# Editing an antibody Fv against a bacterial cupin domain

The target is a bacterial cupin type-2 domain-containing protein, possibly a single domain of it. Its binding site combines loops with neighbouring strands.

Target sequence: MADKTVSYAKEFSKPDERREFKGHGHLDVLSFENGREGVSIGKGVFEPGWKWTNDLKPLAGTESCEAEHTGYCLKGKMVIKMNDGKEFTIKEGEAFYISPGHDAWVVGNEPCELLDFSGFREYAKAKDKKEAA

Starting Fv: VH: EVQLQESGPSLVKPSQTLSLTCSVTGDSISSDIWSWIRKFPGNKLEYMGYIDYDGDTEYHPSLKSRISITRDTSKNQYYLQLNSVTTEDTATYYCASTVKKVWGAGTTVTVSS VL: DIVLTQSPATLSVTPGDSVSLSCRASQSIDGNLHWYQQKSHESPRLLIKYATTLMSGIPSRFSGSGSGTDFTLSINSVETEDFGMYFCQQVKNNLRTFGGGTKLEIK

Folding the sequences together gives this model.
């Protein structure tokens, strides 16, 4: 890799990678590699009917989502249910932190769109990120 | 196979309340988001509102003062109530689901004295 | 509110012609658009979800394109069973508004 670009911008309409959620949405990833370990920003588009247990658990191979998420809700609403039973709703305009050990699902009749600044980096890519071809 | 069927009166007088039932078979009403949509004589469609998994509703702003969407999970049905109808409410009314993307056959309601 | 404008209002064609139907949104809805077909005395049938995804069981002569504000439904070689009304629906917001429709009729 011989990248010489130091400062630059990208748009999610041309993602470096797209990962599919079996018809209930997708994750677009923008990767930035500039002299340090890769930095990624993810944009998840979660359609009505999306639920982590149904749509991502088969790929993750764990009982619950073990990823840590720091991000921002661009549109819609999502309920987060922690393994201890605590529930809360992320909605448009909110920044969020979600610790490991949770389930999640879209609420409402519109897609939920989230930016993720940390957790999507390893989401469904630890083994094979090629399922969506 | 998921099926939706509308039922209710075909004729309602002005100022009365229009009440329709959507009966769902082949799926649990708790597993989807359910809406009412109507088609006016000029082939214009209007999304009236919906009821979600938790029973929360949202309604078209022009109808908000007189519409109610409710459900009965034990009967696997959901309902439209539209108060104070006028002849402008004459339409074919459909129930529909968001996740399964299924529509009922529709029921035509005429508002006339 | 997001307004969808469909054009033309009526399209008269001969079977075998290829056609394009337009839907324009008053603001960006990204790819959040559905296309429906409604024939006389039938309920609407979903043809295309999210602008480009053909629903199972829909003939491959139907396709959708566009994003943002401008969307197109294309029918390659219209067949007699294709005549009827076509509606676009925005699905970006909870209240899923419809366009005014295009009538596809035999010339």
């Amino acid at each position: 890799m011989a990248d010489k670009t130091v400062s630059y911008a990208k748009e999610f309409s041309k993602p470096d990678e797209r990962r599919e959620f079996k018809g209930h949405g997708h994750l677009d990833v923008l990767s930035f590699e500039n002299g340090r370990e890769g930095v990624s920003i993810g944009k998840g588009v979660f359609e009505p009917g999306w639920k982590w247990t149904n749509d991502l658990k088969p790929l993750a191979g764990t009982e619950s989502c073990e990823a840590e998420h720091t991000g921002y809700c661009l549109k819609g609403k999502m309920v987060i249910k922690m393994n201890d039973g605590k529930e809360f709703t992320i909605k448009e305009g909110e920044a969020f932190y979600i610790s490991p050990g949770h389930d999640a699902w879209v609420v409402g009749n519109e897609p939920c769109e989230l930016l993720d600044f940390s957790g999507f980096r390893e989401y469904a890519k630890a083994k094979d990120k090629k399922e969506a071809a | 196979e998921v099926q939706l069927q509308e039922s209710g009166p075909s004729l309602v007088k002005p100022s009365q309340t229009l009440s329709l039932t959507c009966s769902v078979t082949g799926d649990s009403i708790s597993s989807d988001i359910w809406s009412w949509i109507r088609k006016f004589p000029g082939n214009k469609l209007e999304y009236m509102g919906y009821i979600d998994y938790d029973g929360d509703t949202e309604y078209h702003p022009s109808l908000k003062s007189r519409i109610s969407i409710t459900r009965d999970t034990s009967k696997n049905q959901y309902y439209l109530q539209l108060n104070s109808v006028t002849t402008e409410d004459t339409a074919t009314y459909y129930c529909a689901s968001t996740v399964k993307k299924v529509w009922g056959a529709g029921t035509t309601v005429t508002v006339s004295s | 509110d997001i307004v969808l404008t469909q054009s033309p209002a009526t399209l008269s064609v001969t079977p075998g012609d290829s056609v394009s139907l337009s839907c324009r949104a008053s603001q960006s809805i990204d790819g959040n658009l559905h296309w429906y077909q409604q024939k006389s005395h039938e309920s609407p049938r979903l043809l295309i979800k999210y602008a480009t995804t053909l629903m199972s069981g829909i003939p491959s002569r139907f396709s959708g394109s566009g994003s943002g504000t401008d969307f197109t439904l294309s029918i390659n070689s219209v067949e007699t069973e294709d005549f009827g009304m076509y509606f676009c629906q925005q699905v970006k917001n909870n209240l899923r508004t419809f366009g005014g429709g295009t009538k596809l009729e035999i010339k």

All structures and binding effects here are computed predictions, not measurements. Numbering is sequential along each chain; binder residues carry VH or VL, and unprefixed residues are the target's.

Initially, VH Ile33, VH Tyr47, VH Tyr50, VH Thr98, VL Asn94 and VL Arg96 surround the loop residue Asn109, while VL also reaches Lys75 and Glu113 on the strands. Each variant is made from, and compared with, the baseline, the best design so far.

## VL p.Arg96Leu

Leucine at this CDR-L3 position ranks lower. The arginine hydrogen-bonds to the Asn109 backbone, which a leucine side chain cannot do. That loss is a plausible cause, although the variant cannot be placed reliably.

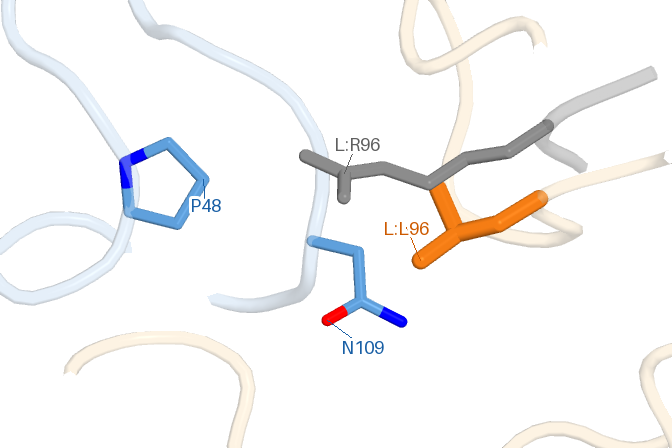
VL p.Arg96Leu near Pro48 and Asn109, with the old side chain gray, the new one orange and target residues blue. In every panel, a dashed line is a polar contact in that particular model; the description keeps to bonds found in a majority of the models.

## VH p.Tyr50Thr and VH p.Thr98Gln

This pair is expected to reduce affinity sharply. In the baseline, VH Tyr50 (CDR-H2) rests against Asn109, while VH Thr98 (CDR-H3) hydrogen-bonds to it and touches Pro48. Disturbing both may loosen the hold on Asn109, but the new binding geometry is uncertain.

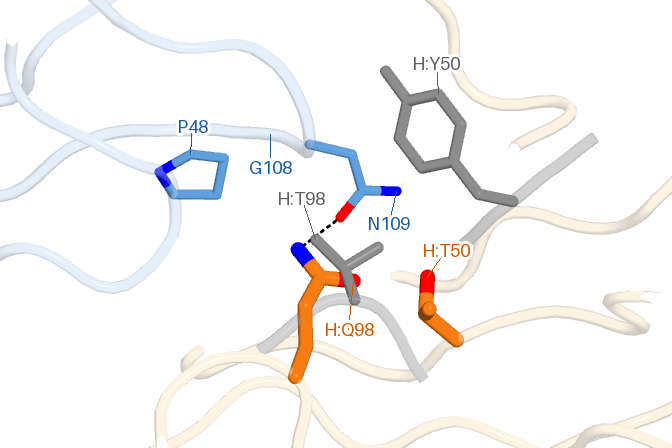
VH p.Tyr50Thr and VH p.Thr98Gln with Pro48, Gly108 and Asn109.

## VH p.Asp52Tyr and VL p.Val91Phe

With these two aromatic residues, the variant ranks far lower. VH Asp52 (CDR-H2) has no steady target contact, and VL Val91 (CDR-L3) only grazes Glu110 and Pro111. The rings may not fit, though no dependable model of the complex is available to confirm this.

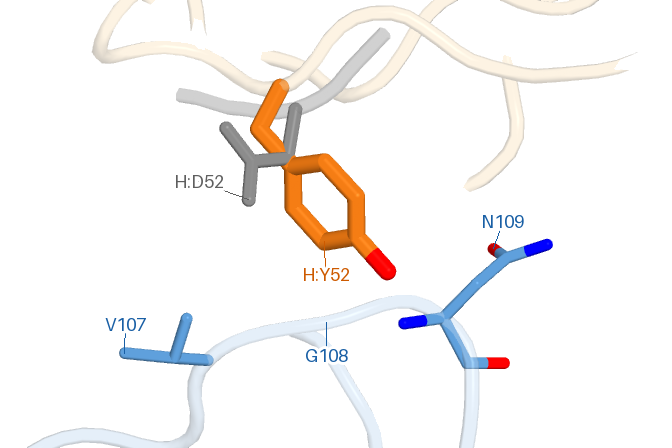
VH p.Asp52Tyr, overlaid on the baseline pose, near Val107, Gly108 and Asn109.

## VL p.Lys92Phe

Phenylalanine in CDR-L3 is expected to enhance affinity and enters the baseline. Like the lysine, it lies against Lys75, but its backbone now adds a hydrogen bond there. VH Tyr53 also gains a bond to the Gly49 backbone. The ring may seat the loop better along the hydrocarbon stem of Lys75.

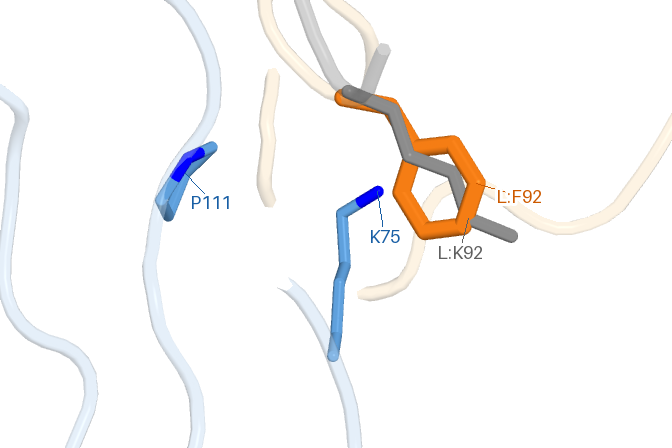
VL p.Lys92Phe with Lys75 and Pro111.

## VL p.Tyr50Phe and VL p.Asn94Tyr

Together these edits rank lower. VL Phe50 (CDR-L2) keeps contact with Glu47 but loses Pro111. VL Asn94 (CDR-L3) packs against and hydrogen-bonds to Asn109 and Glu110, whereas tyrosine offers only a bond from its backbone to Glu110. Losing that network probably outweighs new VH packing at Gly49 and Gly108, though neither edit is tested alone.

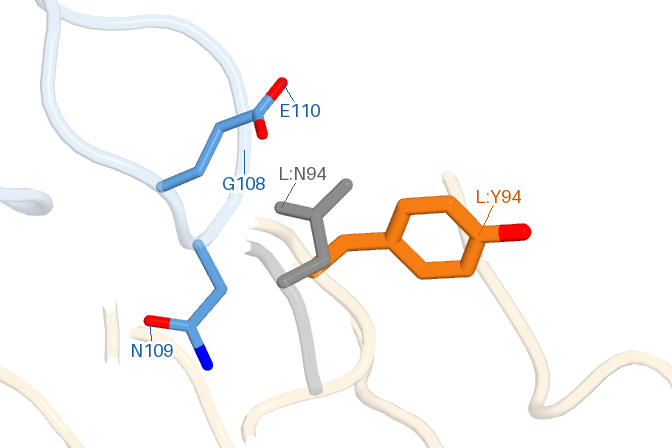
VL p.Asn94Tyr with Gly108, Asn109 and Glu110.

## VL p.Phe92Arg and VL p.Asn93Glu

This charged pair leaves predicted affinity essentially unchanged and is not kept. VL Arg92 preserves the packing and backbone bond to Lys75 despite their like charges, and VL position 93 remains peripheral. Charge repulsion alone therefore seems a poor explanation for the original lysine's lower rank.

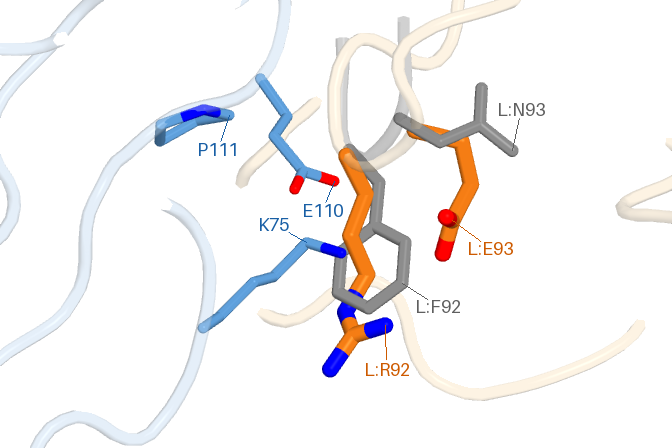
VL p.Phe92Arg and VL p.Asn93Glu with Lys75, Glu110 and Pro111.

## VL p.Asn32Tyr and VL p.Tyr50Ile

This variant ranks higher, and both edits carry forward. VL Asn32 (CDR-L1) scarcely reaches the target, but tyrosine spreads across Val45, Lys75, Pro111 and Glu113 and hydrogen-bonds to Glu113. VL Ile50 gives up most of the packing on Glu47 and Pro111. The contacts point to the new tyrosine, without isolating its effect.

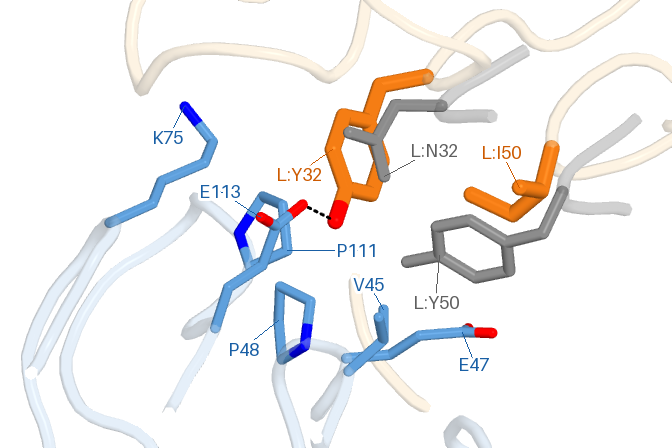
VL p.Asn32Tyr and VL p.Tyr50Ile with Val45, Glu47, Lys75, Pro111 and Glu113.

## VH p.Thr98Glu, VL p.Phe92Tyr and VL p.Arg96Tyr

The combination is expected to reduce affinity. Both tyrosines keep their predecessors' contacts, but VH Glu98 loses the Asn109 hydrogen bond and Pro48 packing. VH Ile33 also parts from Asn109, and VL Asn94 stops packing against Glu110. A long, charged side chain may suit the threonine's place poorly.

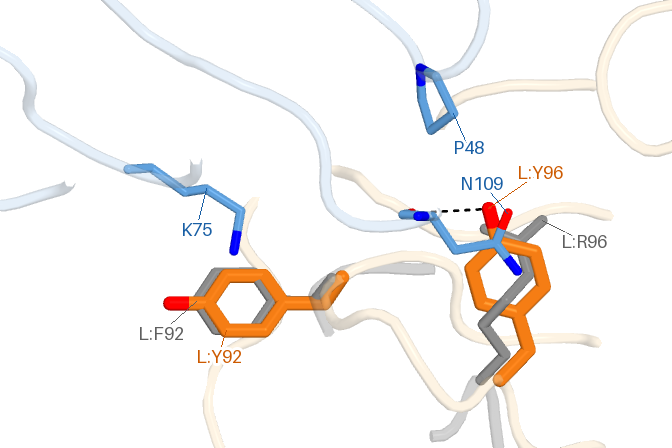
VL p.Phe92Tyr and VL p.Arg96Tyr with Pro48, Lys75 and Asn109.

## VH p.Tyr50Thr

On its own, this edit ranks lower. Threonine still touches Asn109 and even adds a hydrogen bond. However, VH Thr98 loses its Asn109 packing, and VL Asn94 loses its bond to the Asn109 backbone and its Glu110 packing. The ring may therefore support the surrounding contacts.

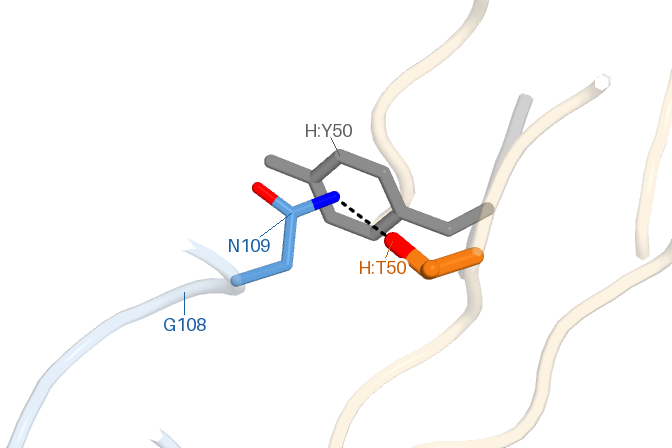
VH p.Tyr50Thr with Gly108 and Asn109.

## VH p.Tyr50Asn and VL p.Phe92Glu

A large reduction in affinity is expected from this pair. Both residues keep their contacts, and VL Glu92 adds a salt bridge to Lys75. Yet VL Asn94 loses its bonds to the Asn109 and Glu110 backbones, echoing the previous removal of the VH Tyr50 ring.

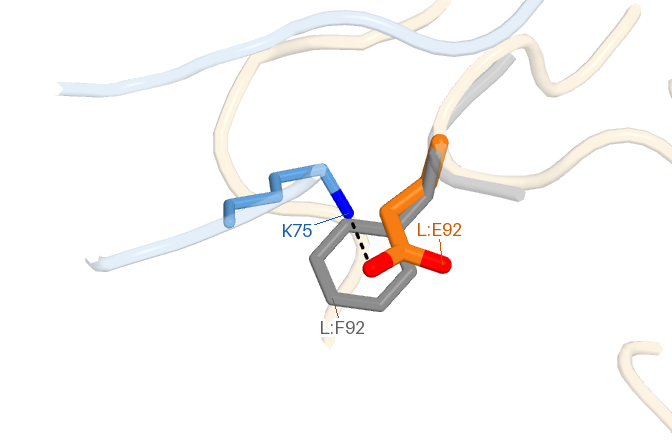
VL p.Phe92Glu with Lys75.

## VL p.Tyr32Arg and VL p.Val91Pro

This variant ranks far lower, and its position on the target is unresolved. Arginine removes the ring covering the patch around Pro111, while proline may distort CDR-L3. Either could be responsible.

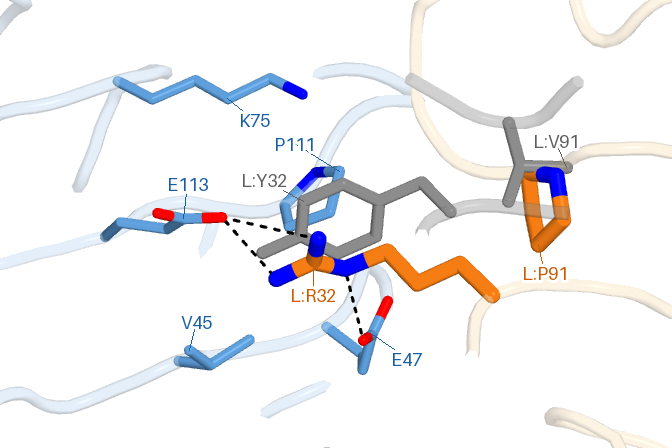
VL p.Tyr32Arg and VL p.Val91Pro with Val45, Lys75, Pro111 and Glu113.

## VL p.Tyr32Leu, VL p.Lys49His and VL p.Ile50Asp

These edits are expected to reduce affinity greatly. VL Leu32 loses Lys75 and Glu113. In the framework, VL His49 gives up the lysine's salt bridge to Glu47 and bond to the Gly23 backbone, while VL Asp50 brings negative charge beside Glu47. New contacts with Val106 and Lys43 apparently cannot compensate.

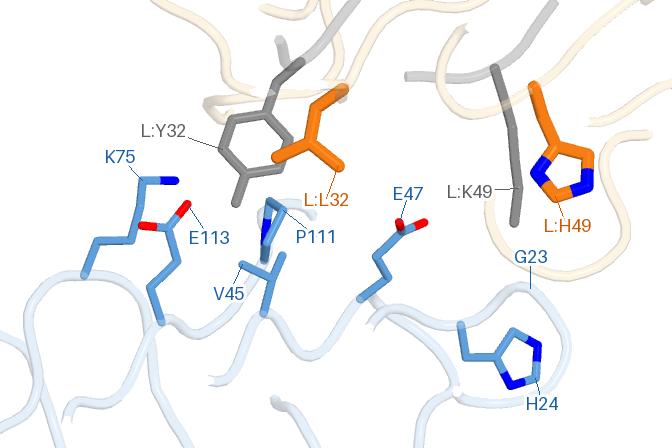
VL p.Tyr32Leu and VL p.Lys49His with Gly23, Val45, Glu47, Pro111 and Glu113.

## VL p.Tyr32His

Histidine ranks about level with the baseline, so tyrosine stays. The smaller ring packs only against Pro111 but retains the Glu113 hydrogen bond. A ring with a donor may matter more here than broad coverage.

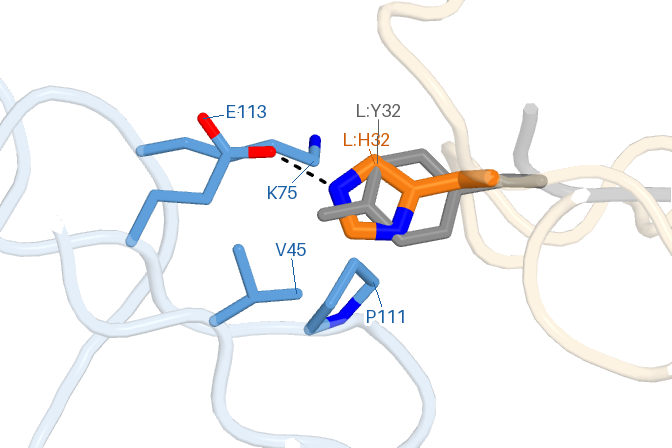
VL p.Tyr32His with Val45, Lys75, Pro111 and Glu113.

## VL p.Tyr32Glu

Glutamate at the same position is expected to reduce affinity. It forms a salt bridge with Lys75, and VH Lys101 gains one with Glu47. However, a likely repulsion replaces the Glu113 hydrogen bond, and VL Asn94 again loses its bonds to the target backbone. These costs appear to dominate.

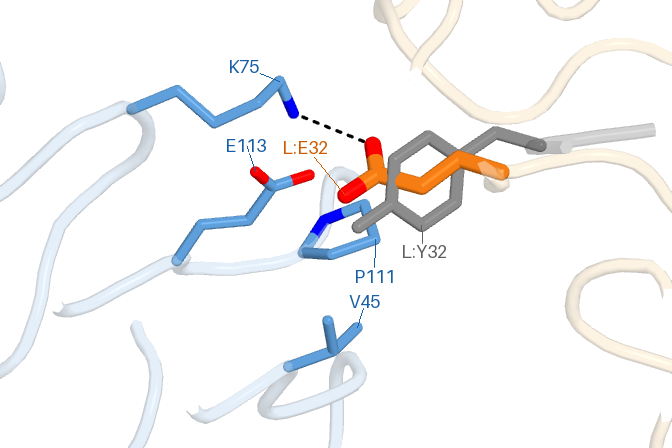
VL p.Tyr32Glu with Val45, Lys75, Pro111 and Glu113.

## VH p.Tyr53Gln, VL p.Ile50Tyr and VL p.Arg96Tyr

This combination ranks higher and becomes the baseline. Restored VL Tyr50 lies against Glu47, and VL Tyr96 maintains the arginine's Asn109 contacts. VH Val99 gains His24, and the VL Asn94 backbone bonds to Asn109. Conversely, VH Gln53 (CDR-H2) loses the Gly49 bond, and VL Lys49 loses its Gly23 and Glu47 interactions. These mixed changes do not identify which edit helps.

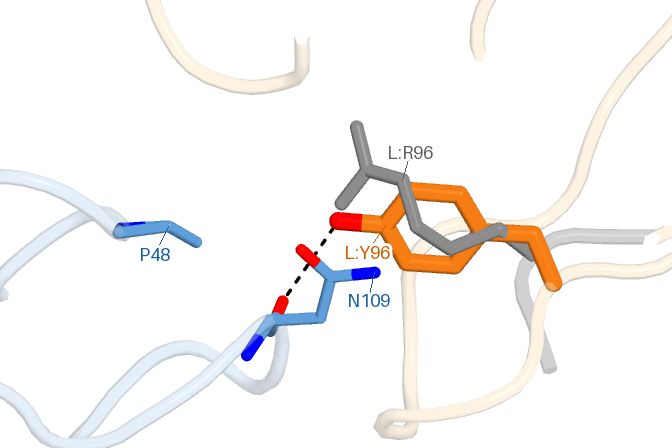
VL p.Arg96Tyr with Pro48 and Asn109.

## The resulting design and what the target favors

The best design carries VH p.Tyr53Gln, VL p.Asn32Tyr, VL p.Lys92Phe and VL p.Arg96Tyr. It ranks far higher than the start, and its interface is predicted with confidence.

Final Fv: VH: EVQLQESGPSLVKPSQTLSLTCSVTGDSISSDIWSWIRKFPGNKLEYMGYIDQDGDTEYHPSLKSRISITRDTSKNQYYLQLNSVTTEDTATYYCASTVKKVWGAGTTVTVSS VL: DIVLTQSPATLSVTPGDSVSLSCRASQSIDGYLHWYQQKSHESPRLLIKYATTLMSGIPSRFSGSGSGTDFTLSINSVETEDFGMYFCQQVFNNLYTFGGGTKLEIK

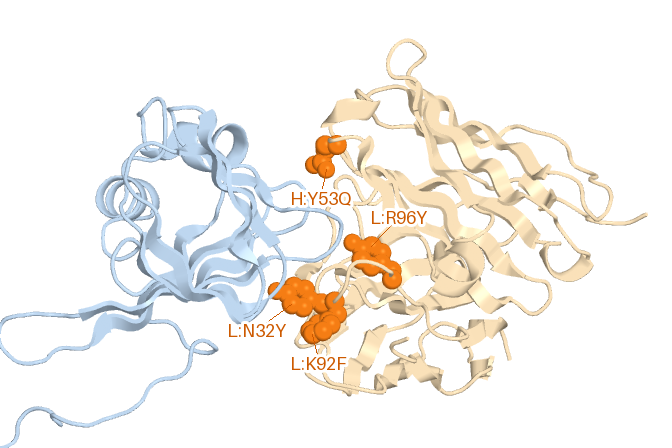
The final complex, with the target pale blue, the binder pale orange and side chains differing from the start as orange spheres.

The predictions favor enclosing Asn109 with VH Ile33, VH Tyr47, an aromatic VH Tyr50, the small polar VH Thr98 and VL Asn94, and a long hydrogen-bond donor, tyrosine or arginine, at VL 96. Nearby, they favor tyrosine or histidine at VL 32 to bond with Glu113, and phenylalanine at VL 92 along Lys75, where arginine also appears tolerable.

They disfavor leucine at VL 96, a small residue at VH 50 and acidic side chains beside Glu113 or, less certainly, Glu47. Larger residues at VH 52, VH 98, VL 91 and VL 94 appear only in lower-ranking combinations. Salt bridges to Lys75 are not favored when they come at the expense of the hydrogen bonds around Asn109.